# Side-chain replacements in a minibinder against a bacterial translational machinery protein

The target, a translational machinery protein from a Chitinophagaceae bacterium: MKNKEQKHAGLWIDGKQGVIISNEDGEDYSVTARVDLSESQSGGSEHAMNNGKKTEMAKYFRELSHHLVTYDEILIFGPGQSQEQLQHFLNEDAQFKHKKLTLDSSERLTDPQMLAKVREFYKGK

The starting design, a 64-residue minibinder: NPLSLAELERIYKATRAIARRLYRRLAEDPGDEEIEEAYFYVLLDYVFWKQEYERARREAERNQ

Structure prediction before any mutation:
Amino acid sequence: MKNKEQKHAGLWIDGKQGVIISNEDGEDYSVTARVDLSESQSGGSEHAMNNGKKTEMAKYFRELSHHLVTYDEILIFGPGQSQEQLQHFLNEDAQFKHKKLTLDSSERLTDPQMLAKVREFYKGK
Amino acid sequence: NPLSLAELERIYKATRAIARRLYRRLAEDPGDEEIEEAYFYVLLDYVFWKQEYERARREAERNQ
């Protein structure tokens, strides 16, 4: 089959939440899912990621991966270091081996700003 | 004392190797909850050590 339609998504991510944006069924881009990092009892220390935080962060990244696995190309953007962390996490997952992941830095964005970023990134693709 | 770039590199590669072995074991027995839990724990360790390595590398390059 030639010219198989590529499925595109954007993920805005910070240390608290991820916002998944896609254009399901040929529609314009919209927010299709939100994933929140669960707060754990052990939060608060600046120095180290403790075992409770690691467990919750792993669940958070796993849930994000479940939402992202159906897409062929994913733009991962946002403030801080979460996009790099997630990229490293996903790069070790065979389901993501053939997917195109693009990282970009951004400040905190509103939902309309996130949508605009994703539309512009995929324009002409 | 802060870890050197070489030490960080050694650590992230070691954690990656362990995670990759666990990933292969999990593929052989997908329902093994103990292997799955160990895999994601070590994978997160790798993720954070890789990030520490990259932060240190960028800092060393900036100071040249």

The site is mostly helical, spanning target residues from Asn51 to Arg62 and from Gln81 to Ala94, with Asp93 in a loop. The binder's second helix supplies most contacts, while its first reaches target residues 92 to 94. All structures and effects on binding here are computed, not measured.

Each trial alters the reference, meaning the best design so far, which changes only when a trial improves on it.

## Trial 1: position 39

Binder Tyr39, in the second helix, only grazes target Glu92. Which way does predicted affinity move with asparagine in place of Tyr39?

Sharply downward. The variant has no reliably modelled binding position. So faint a contact does not explain the loss; asparagine's poor fit in helices may contribute.

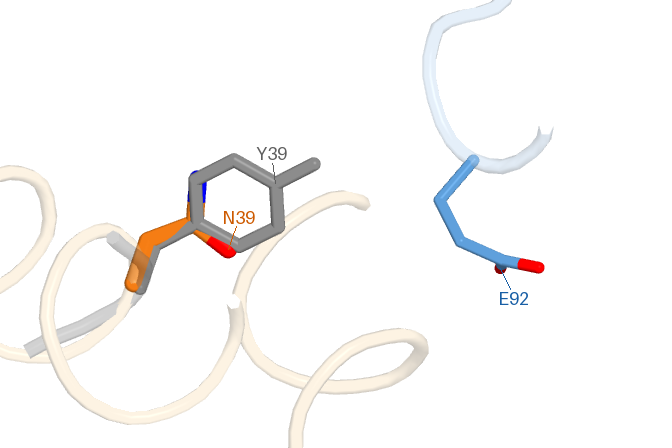
Asparagine in place of Tyr39 near target Glu92, overlaid on the reference pose, with the old side chain gray, the new one orange and target residues blue. Here and below, any dashes link polar atoms that lie close in one sampled model; only those that persist from model to model count as bonds in the text.

## Trial 2: positions 23 and 43

Binder Tyr23 rests against target Asp93 and Ala94, hydrogen bonding to the latter's backbone, while binder Leu43 meets target Phe89 and Glu92. Would tryptophan in place of Tyr23, with threonine in place of Leu43, be expected to mature affinity?

No, predicted affinity erodes badly, and the binder's placement becomes uncertain. Tryptophan lacks tyrosine's hydroxyl and threonine offers less nonpolar surface than leucine, so either could be responsible.

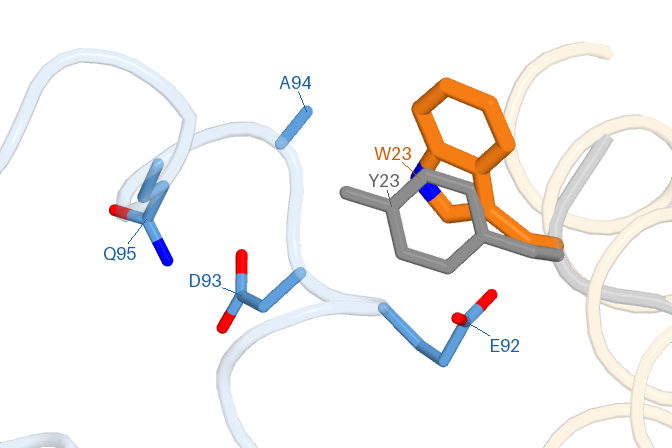
Tryptophan in place of Tyr23 near target residues Glu92 to Gln95, overlaid on the reference pose.

## Trial 3: positions 23 and 36

Binder Tyr23 bonds to the target's Ala94 backbone, and binder Glu36 forms a salt bridge with target Arg62. Is phenylalanine in place of Tyr23, with aspartate in place of Glu36, bad news for predicted binding?

Yes, it suffers. The pose shifts: Phe23 lies against target Ala94 and Gln95 without the hydrogen bond, while Asp36 keeps the bridge and bonds to target His66. Binder Arg16 and Arg20 lose target Glu92. The missing hydroxyl or the shorter acid may cause the slippage.

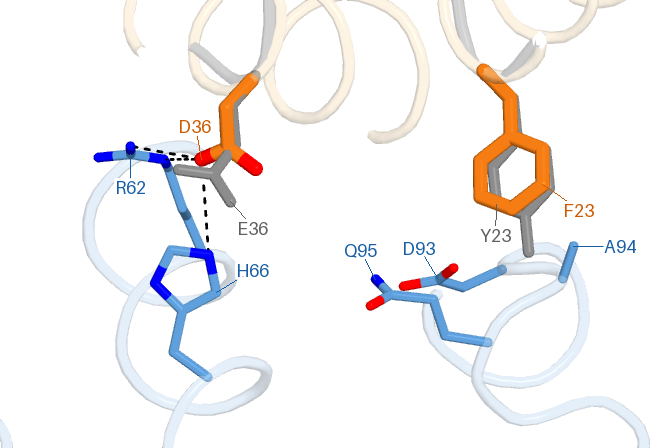
Phenylalanine in place of Tyr23 and aspartate in place of Glu36 near target Arg62, His66 and Ala94, with the old binder overlaid on the new pose.

## Trial 4: position 47

Binder Val47 nestles among target Gln85, His88 and Phe89. With leucine in place of Val47, would you expect a stronger or weaker binder?

Much weaker in the prediction, with no dependable pose. Both side chains are hydrophobic, so the likely problem is shape: leucine reaches farther and may crowd a snug space.

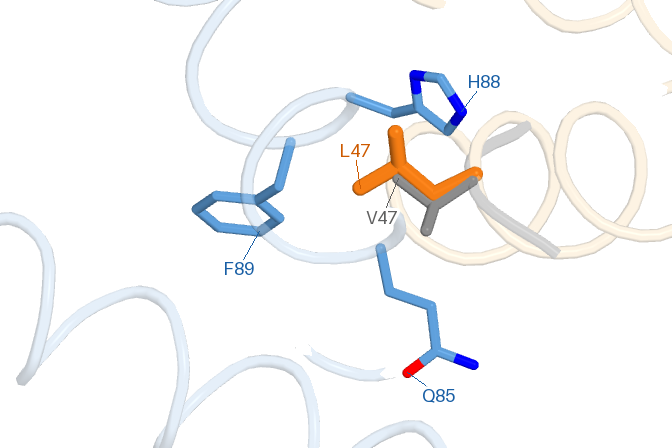
Leucine in place of Val47 among target Gln85, His88 and Phe89, overlaid on the reference pose.

## Trial 5: position 41

Binder Tyr41 hydrogen bonds to target Asn51 and leans on it and on target Lys54. Which way does predicted affinity move with valine in place of Tyr41?

Upward, and this variant becomes the reference. Val41 only brushes target Asn51, Lys54 and Thr55, while binder Phe40 gains contact with target Ala58. Removing a bulky ring may let the helix settle better, outweighing the lost hydrogen bond.

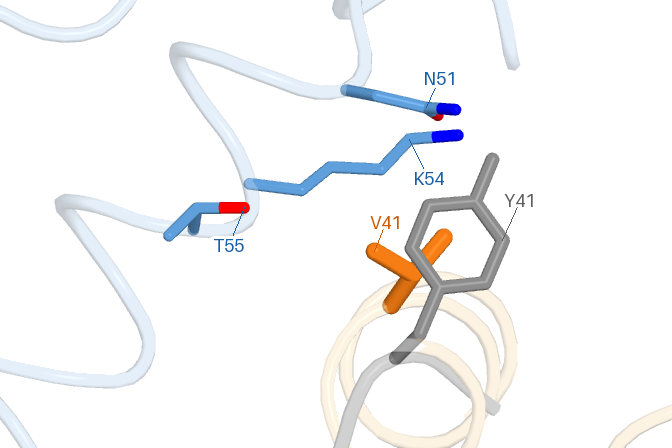
Valine in place of Tyr41 beside target Asn51, Lys54 and Thr55.

## Trial 6: positions 20 and 43

Binder Arg20 forms a salt bridge with target Glu92, and binder Leu43 touches target Phe89 and Glu92. Would glutamine in place of Arg20, with methionine in place of Leu43, be expected to mature affinity?

No, predicted affinity erodes severely. Gln20 finds no lasting partner, and the pose shifts, with Met43 also reaching target Asp93. Losing the charge pair is a plausible cause, though methionine may share the blame.

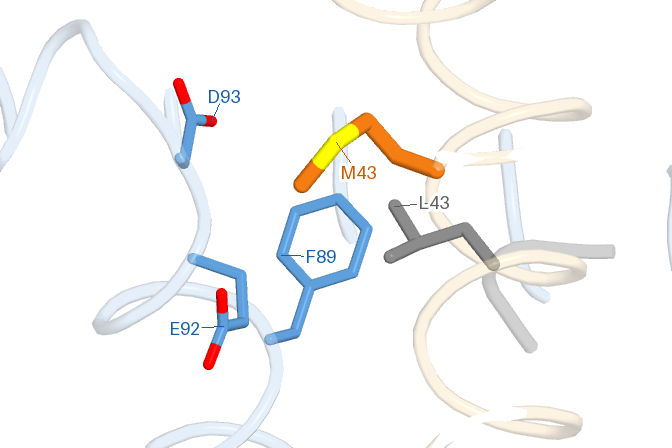
Methionine in place of Leu43 beside target Phe89, Glu92 and Asp93.

## Trial 7: positions 48 and 58

Binder Phe48 lies against target Met49 and Gln85, and binder Arg58 pairs with target Glu84. Is arginine in place of Phe48, with phenylalanine in place of Arg58, bad news for predicted binding?

Yes, it suffers greatly, and no trustworthy pose emerges. One replacement puts charge at a nonpolar contact and the other removes a salt bridge; their effects cannot be separated.

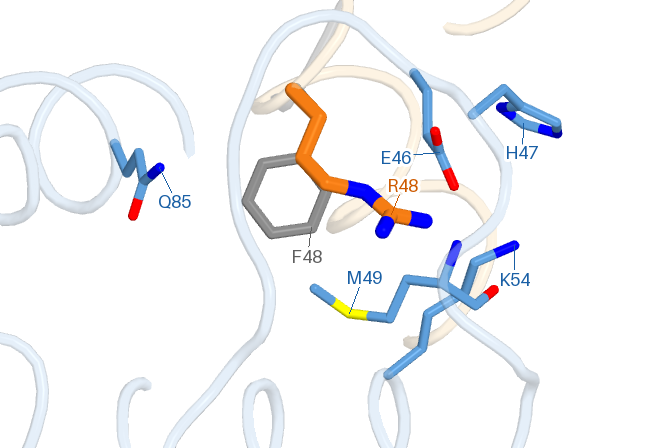
Arginine in place of Phe48 near target Met49, Lys54 and Gln85, overlaid on the reference pose.

## Trial 8: position 37

Binder Glu37 makes only glancing contact with target Thr55. With aspartate in place of Glu37, would you expect a stronger or weaker binder?

Far weaker in the prediction, with the binding position left unresolved. The charge is unchanged and the contacts offer no explanation, although aspartate is less comfortable in a helix.

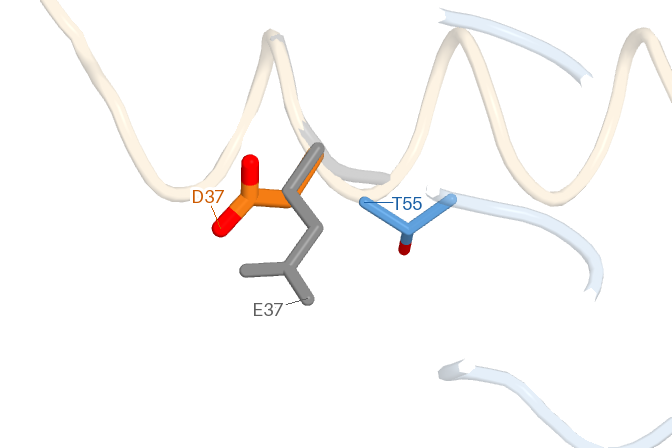
Aspartate in place of Glu37 near target Thr55, overlaid on the reference pose.

## Trial 9: positions 39 and 40

Binder Tyr39 skims target Glu92, while binder Phe40 covers target Ala58, Arg62 and Phe89. Which way does predicted affinity move with isoleucine in place of Tyr39 and leucine in place of Phe40?

Steeply downward, without a credible pose. Leucine may cover this broad patch less well than a ring. However, replacing Tyr39 alone is also costly in trial 1, so position 40 need not be the cause.

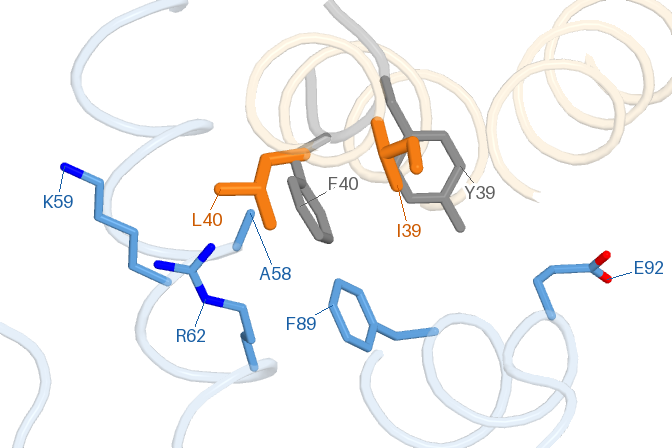
Leucine in place of Phe40 and isoleucine in place of Tyr39 near target Ala58, Arg62, Phe89 and Glu92.

## Trial 10: positions 16 and 54

Binder Arg16 rests on target Glu92. Binder Glu54 hydrogen bonds to target His88 but sits near the like-charged target Glu84. Would alanine in place of Arg16, with asparagine in place of Glu54, be expected to mature affinity?

No, predicted affinity erodes heavily, and the binder cannot be placed with confidence. Any relief from repulsion is apparently outweighed, perhaps because the shorter side chains no longer reach their partners.

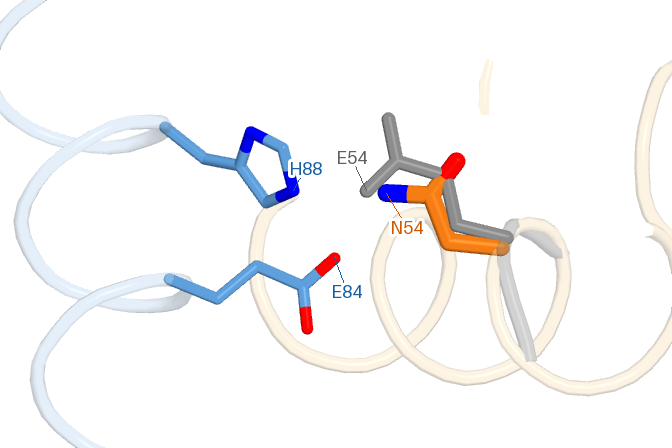
Asparagine in place of Glu54 near target Glu84 and His88, overlaid on the reference pose.

## Trial 11: positions 50 and 51

Binder Lys50 lies against target His88, and binder Gln51 hydrogen bonds to target Gln85 and the backbone of target Gln81. Is arginine in place of Lys50, with methionine in place of Gln51, bad news for predicted binding?

No, it rises, and both replacements join the reference. Arg50 stays on target His88, while Met51 trades hydrogen bonds for close contact with target Gln81, Glu84, Gln85 and His88. Methionine may suit the carbon-rich parts of these polar side chains, and arginine's flat tip may suit histidine, but neither is tested alone.

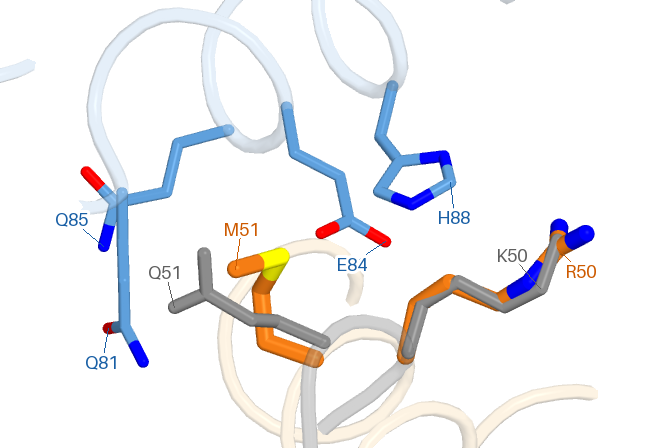
Methionine in place of Gln51 and arginine in place of Lys50 beside target Gln81, Glu84, Gln85 and His88.

## Trial 12: position 46

Binder Tyr46 presses against target Glu92. With phenylalanine in place of Tyr46, would you expect a stronger or weaker binder?

Weaker, as predicted here. Phe46 still meets target Glu92, but binder Tyr23 loses its close fit against target Asp93 and Ala94. The hydroxyl may suit these polar surroundings, though no lost hydrogen bond at position 46 accounts for the result.

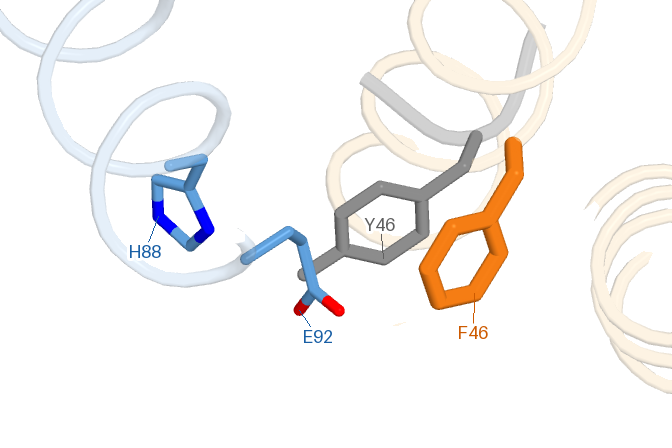
Phenylalanine in place of Tyr46 beside target His88 and Glu92.

## Trial 13: positions 43 and 54

Binder Leu43 contacts target Phe89 and Glu92, and binder Glu54 remains near the acidic target Glu84. Which way does predicted affinity move with arginine in place of Leu43 and methionine in place of Glu54?

Downward. Arg43 keeps both contacts and bonds to the target's Phe89 backbone, while Met54 scarcely reaches target His88. Binder Arg16 and Arg20 lose target Glu92, so the longer side chain at 43 may unsettle that region, though its effect is not isolated.

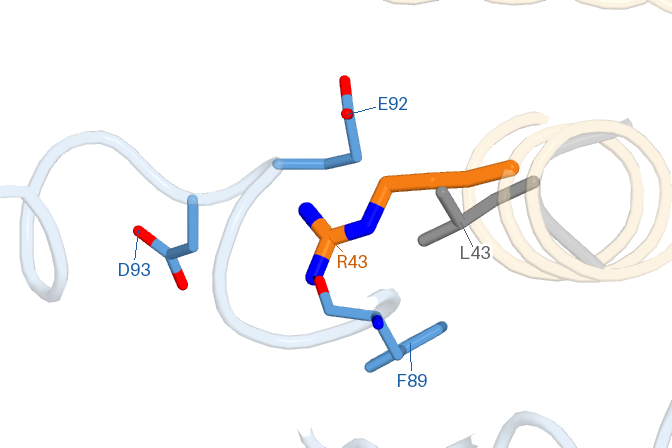
Arginine in place of Leu43 beside target Phe89, Glu92 and Asp93.

## Trial 14: position 16

Binder Arg16, in the first helix, lies along target Glu92. Would phenylalanine in place of Arg16 be expected to mature affinity?

No, predicted affinity erodes sharply. Phe16 hardly meets target Glu92, and both binder Arg20's salt bridge and binder Tyr23's hydrogen bond disappear. A long, positive side chain probably helps hold this helix beside the acidic patch.

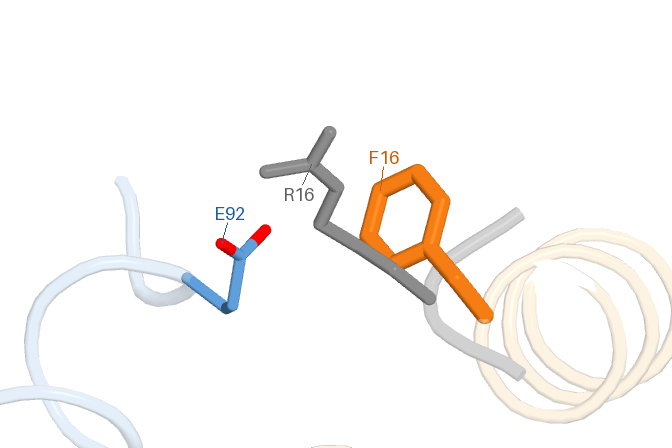
Phenylalanine in place of Arg16 near target Glu92.

## Trial 15: positions 20 and 50

Binder Arg20 bridges to target Glu92, and binder Arg50 rests on target His88. Is lysine in place of Arg20, with phenylalanine in place of Arg50, bad news for predicted binding?

Yes, it suffers badly. Phe50 retains target His88, but Lys20 only grazes target Glu92, and binder Arg16 and Tyr23 lose contacts too. Positive charge alone may not substitute for arginine's reach at 20, although Phe50 could contribute.

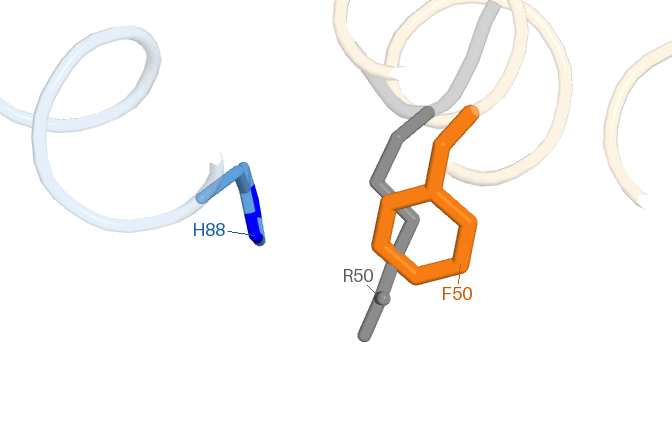
Phenylalanine in place of Arg50 beside target His88.

## Trial 16: positions 37 and 40

Binder Glu37 now has no persistent target partner, while binder Phe40 covers target Ala58, Arg62 and Phe89. With tyrosine in place of Glu37 and tyrosine in place of Phe40, would you expect a stronger or weaker binder?

Stronger in the prediction, and both replacements enter the reference. Tyr37 settles against target Thr55, and Tyr40 preserves phenylalanine's contacts. The added surface at 37 is a plausible benefit, but the gain belongs to the pair.

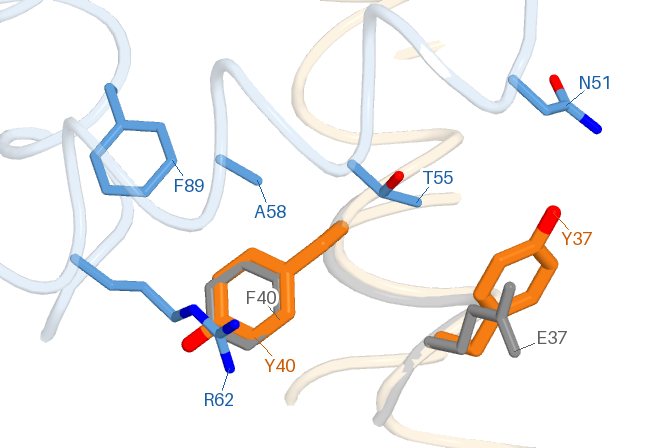
Tyrosine in place of both Phe40 and Glu37 near target Thr55, Ala58, Arg62 and Phe89.

## Trial 17: positions 50 and 55

Binder Arg50 touches target His88, and binder Arg55 hydrogen bonds to target Gln81. Which way does predicted affinity move with leucine in place of Arg50 and glycine in place of Arg55?

Downward. Leu50 keeps target His88, but Gly55 has no side chain to reach target Gln81. Glycine may also loosen the helix, and losing positive charge near target Glu84 could matter at either position.

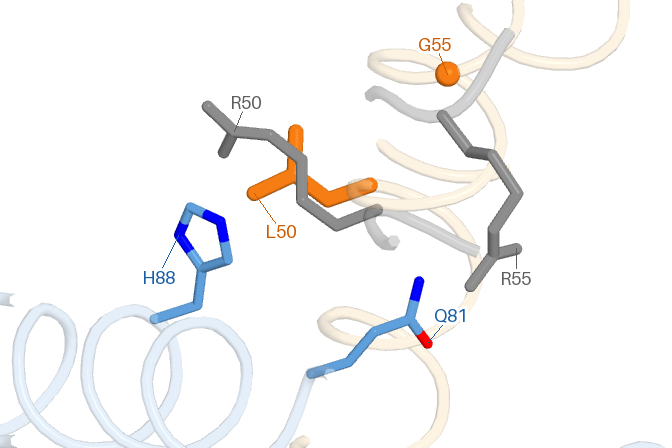
Leucine in place of Arg50 and glycine in place of Arg55 near target Gln81 and His88.

## Trial 18: positions 40 and 48

Binder Tyr40 spans target Ala58, Arg62 and Phe89, while binder Phe48 no longer holds a consistent target contact. Would tryptophan in place of Tyr40, with isoleucine in place of Phe48, be expected to mature affinity?

No, predicted affinity erodes greatly. Trp40 loses target Ala58, Ile48 merely brushes target Gln85, and the binder's first helix loses its salt bridge and hydrogen bond to the target. Tryptophan may be too bulky, though isoleucine cannot be cleared.

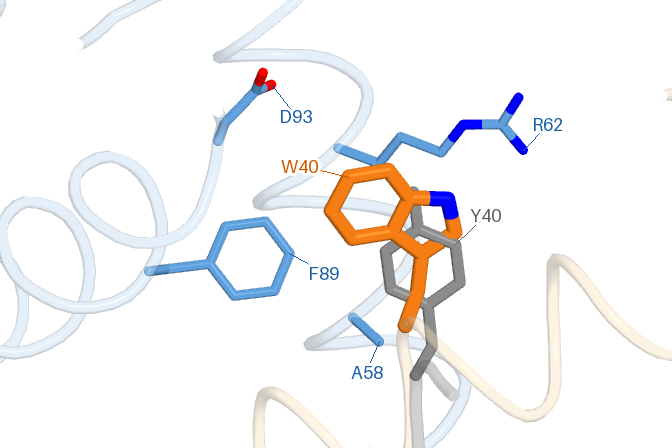
Tryptophan in place of Tyr40 near target Ala58, Arg62, Phe89 and Asp93.

## Trial 19: positions 51 and 58

Binder Met51 lies against target Gln81, Glu84 and Gln85, and binder Arg58 forms a salt bridge with target Glu84. Is valine in place of Met51, with histidine in place of Arg58, bad news for predicted binding?

No, the news is about neutral, and the reference stands. Val51 keeps the same partners, while His58 loses the bridge. Binder Glu54 moves away from target Glu84 and bonds to target His88, which may compensate.

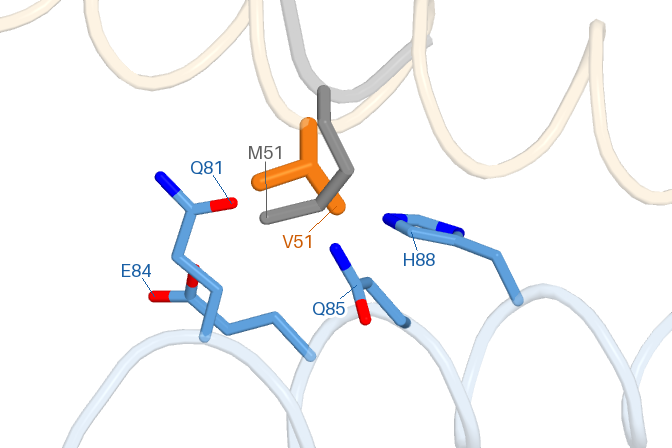
Valine in place of Met51 beside target Gln81, Glu84, Gln85 and His88.

## The best design

The best design comes from trial 16 and carries Tyr37, Tyr40, Val41, Arg50 and Met51. Its interface is confidently modelled, and its predicted binding is far better than the starting design's.

Its sequence: NPLSLAELERIYKATRAIARRLYRRLAEDPGDEEIEYAYYVVLLDYVFWRMEYERARREAERNQ

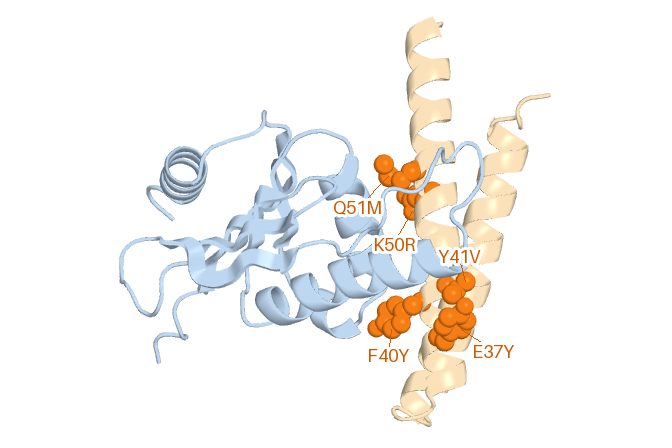
The whole final complex, with the target pale blue, the binder pale orange and side chains that differ from the start as orange spheres.

## What this target wants from a binder

The predictions favor a closely fitted core around target Phe89: phenylalanine or tyrosine at binder position 40, leucine at 43 and compact valine at 47. Binder Leu44 and the salt bridge from binder Asp45 to target Lys54 adjoin this core but are untested.

Around target residues 92 to 94, they favor keeping binder Arg16, Arg20, Tyr23, Tyr39 and Tyr46. Toward target Asn51 and Thr55, they favor small valine at binder position 41 and, as part of a pair, tyrosine at 37. Near target Gln81 to His88, they favor binder Arg50 with a nonpolar residue at 51 and Arg55 retained, while binder Arg58's salt bridge appears dispensable in at least one setting. Many of these preferences rest on paired replacements.

The predictions disfavor extra bulk in the core, loss of the arginines facing target Glu92, and short polar side chains at binder positions 37 and 39, however faint their contacts look.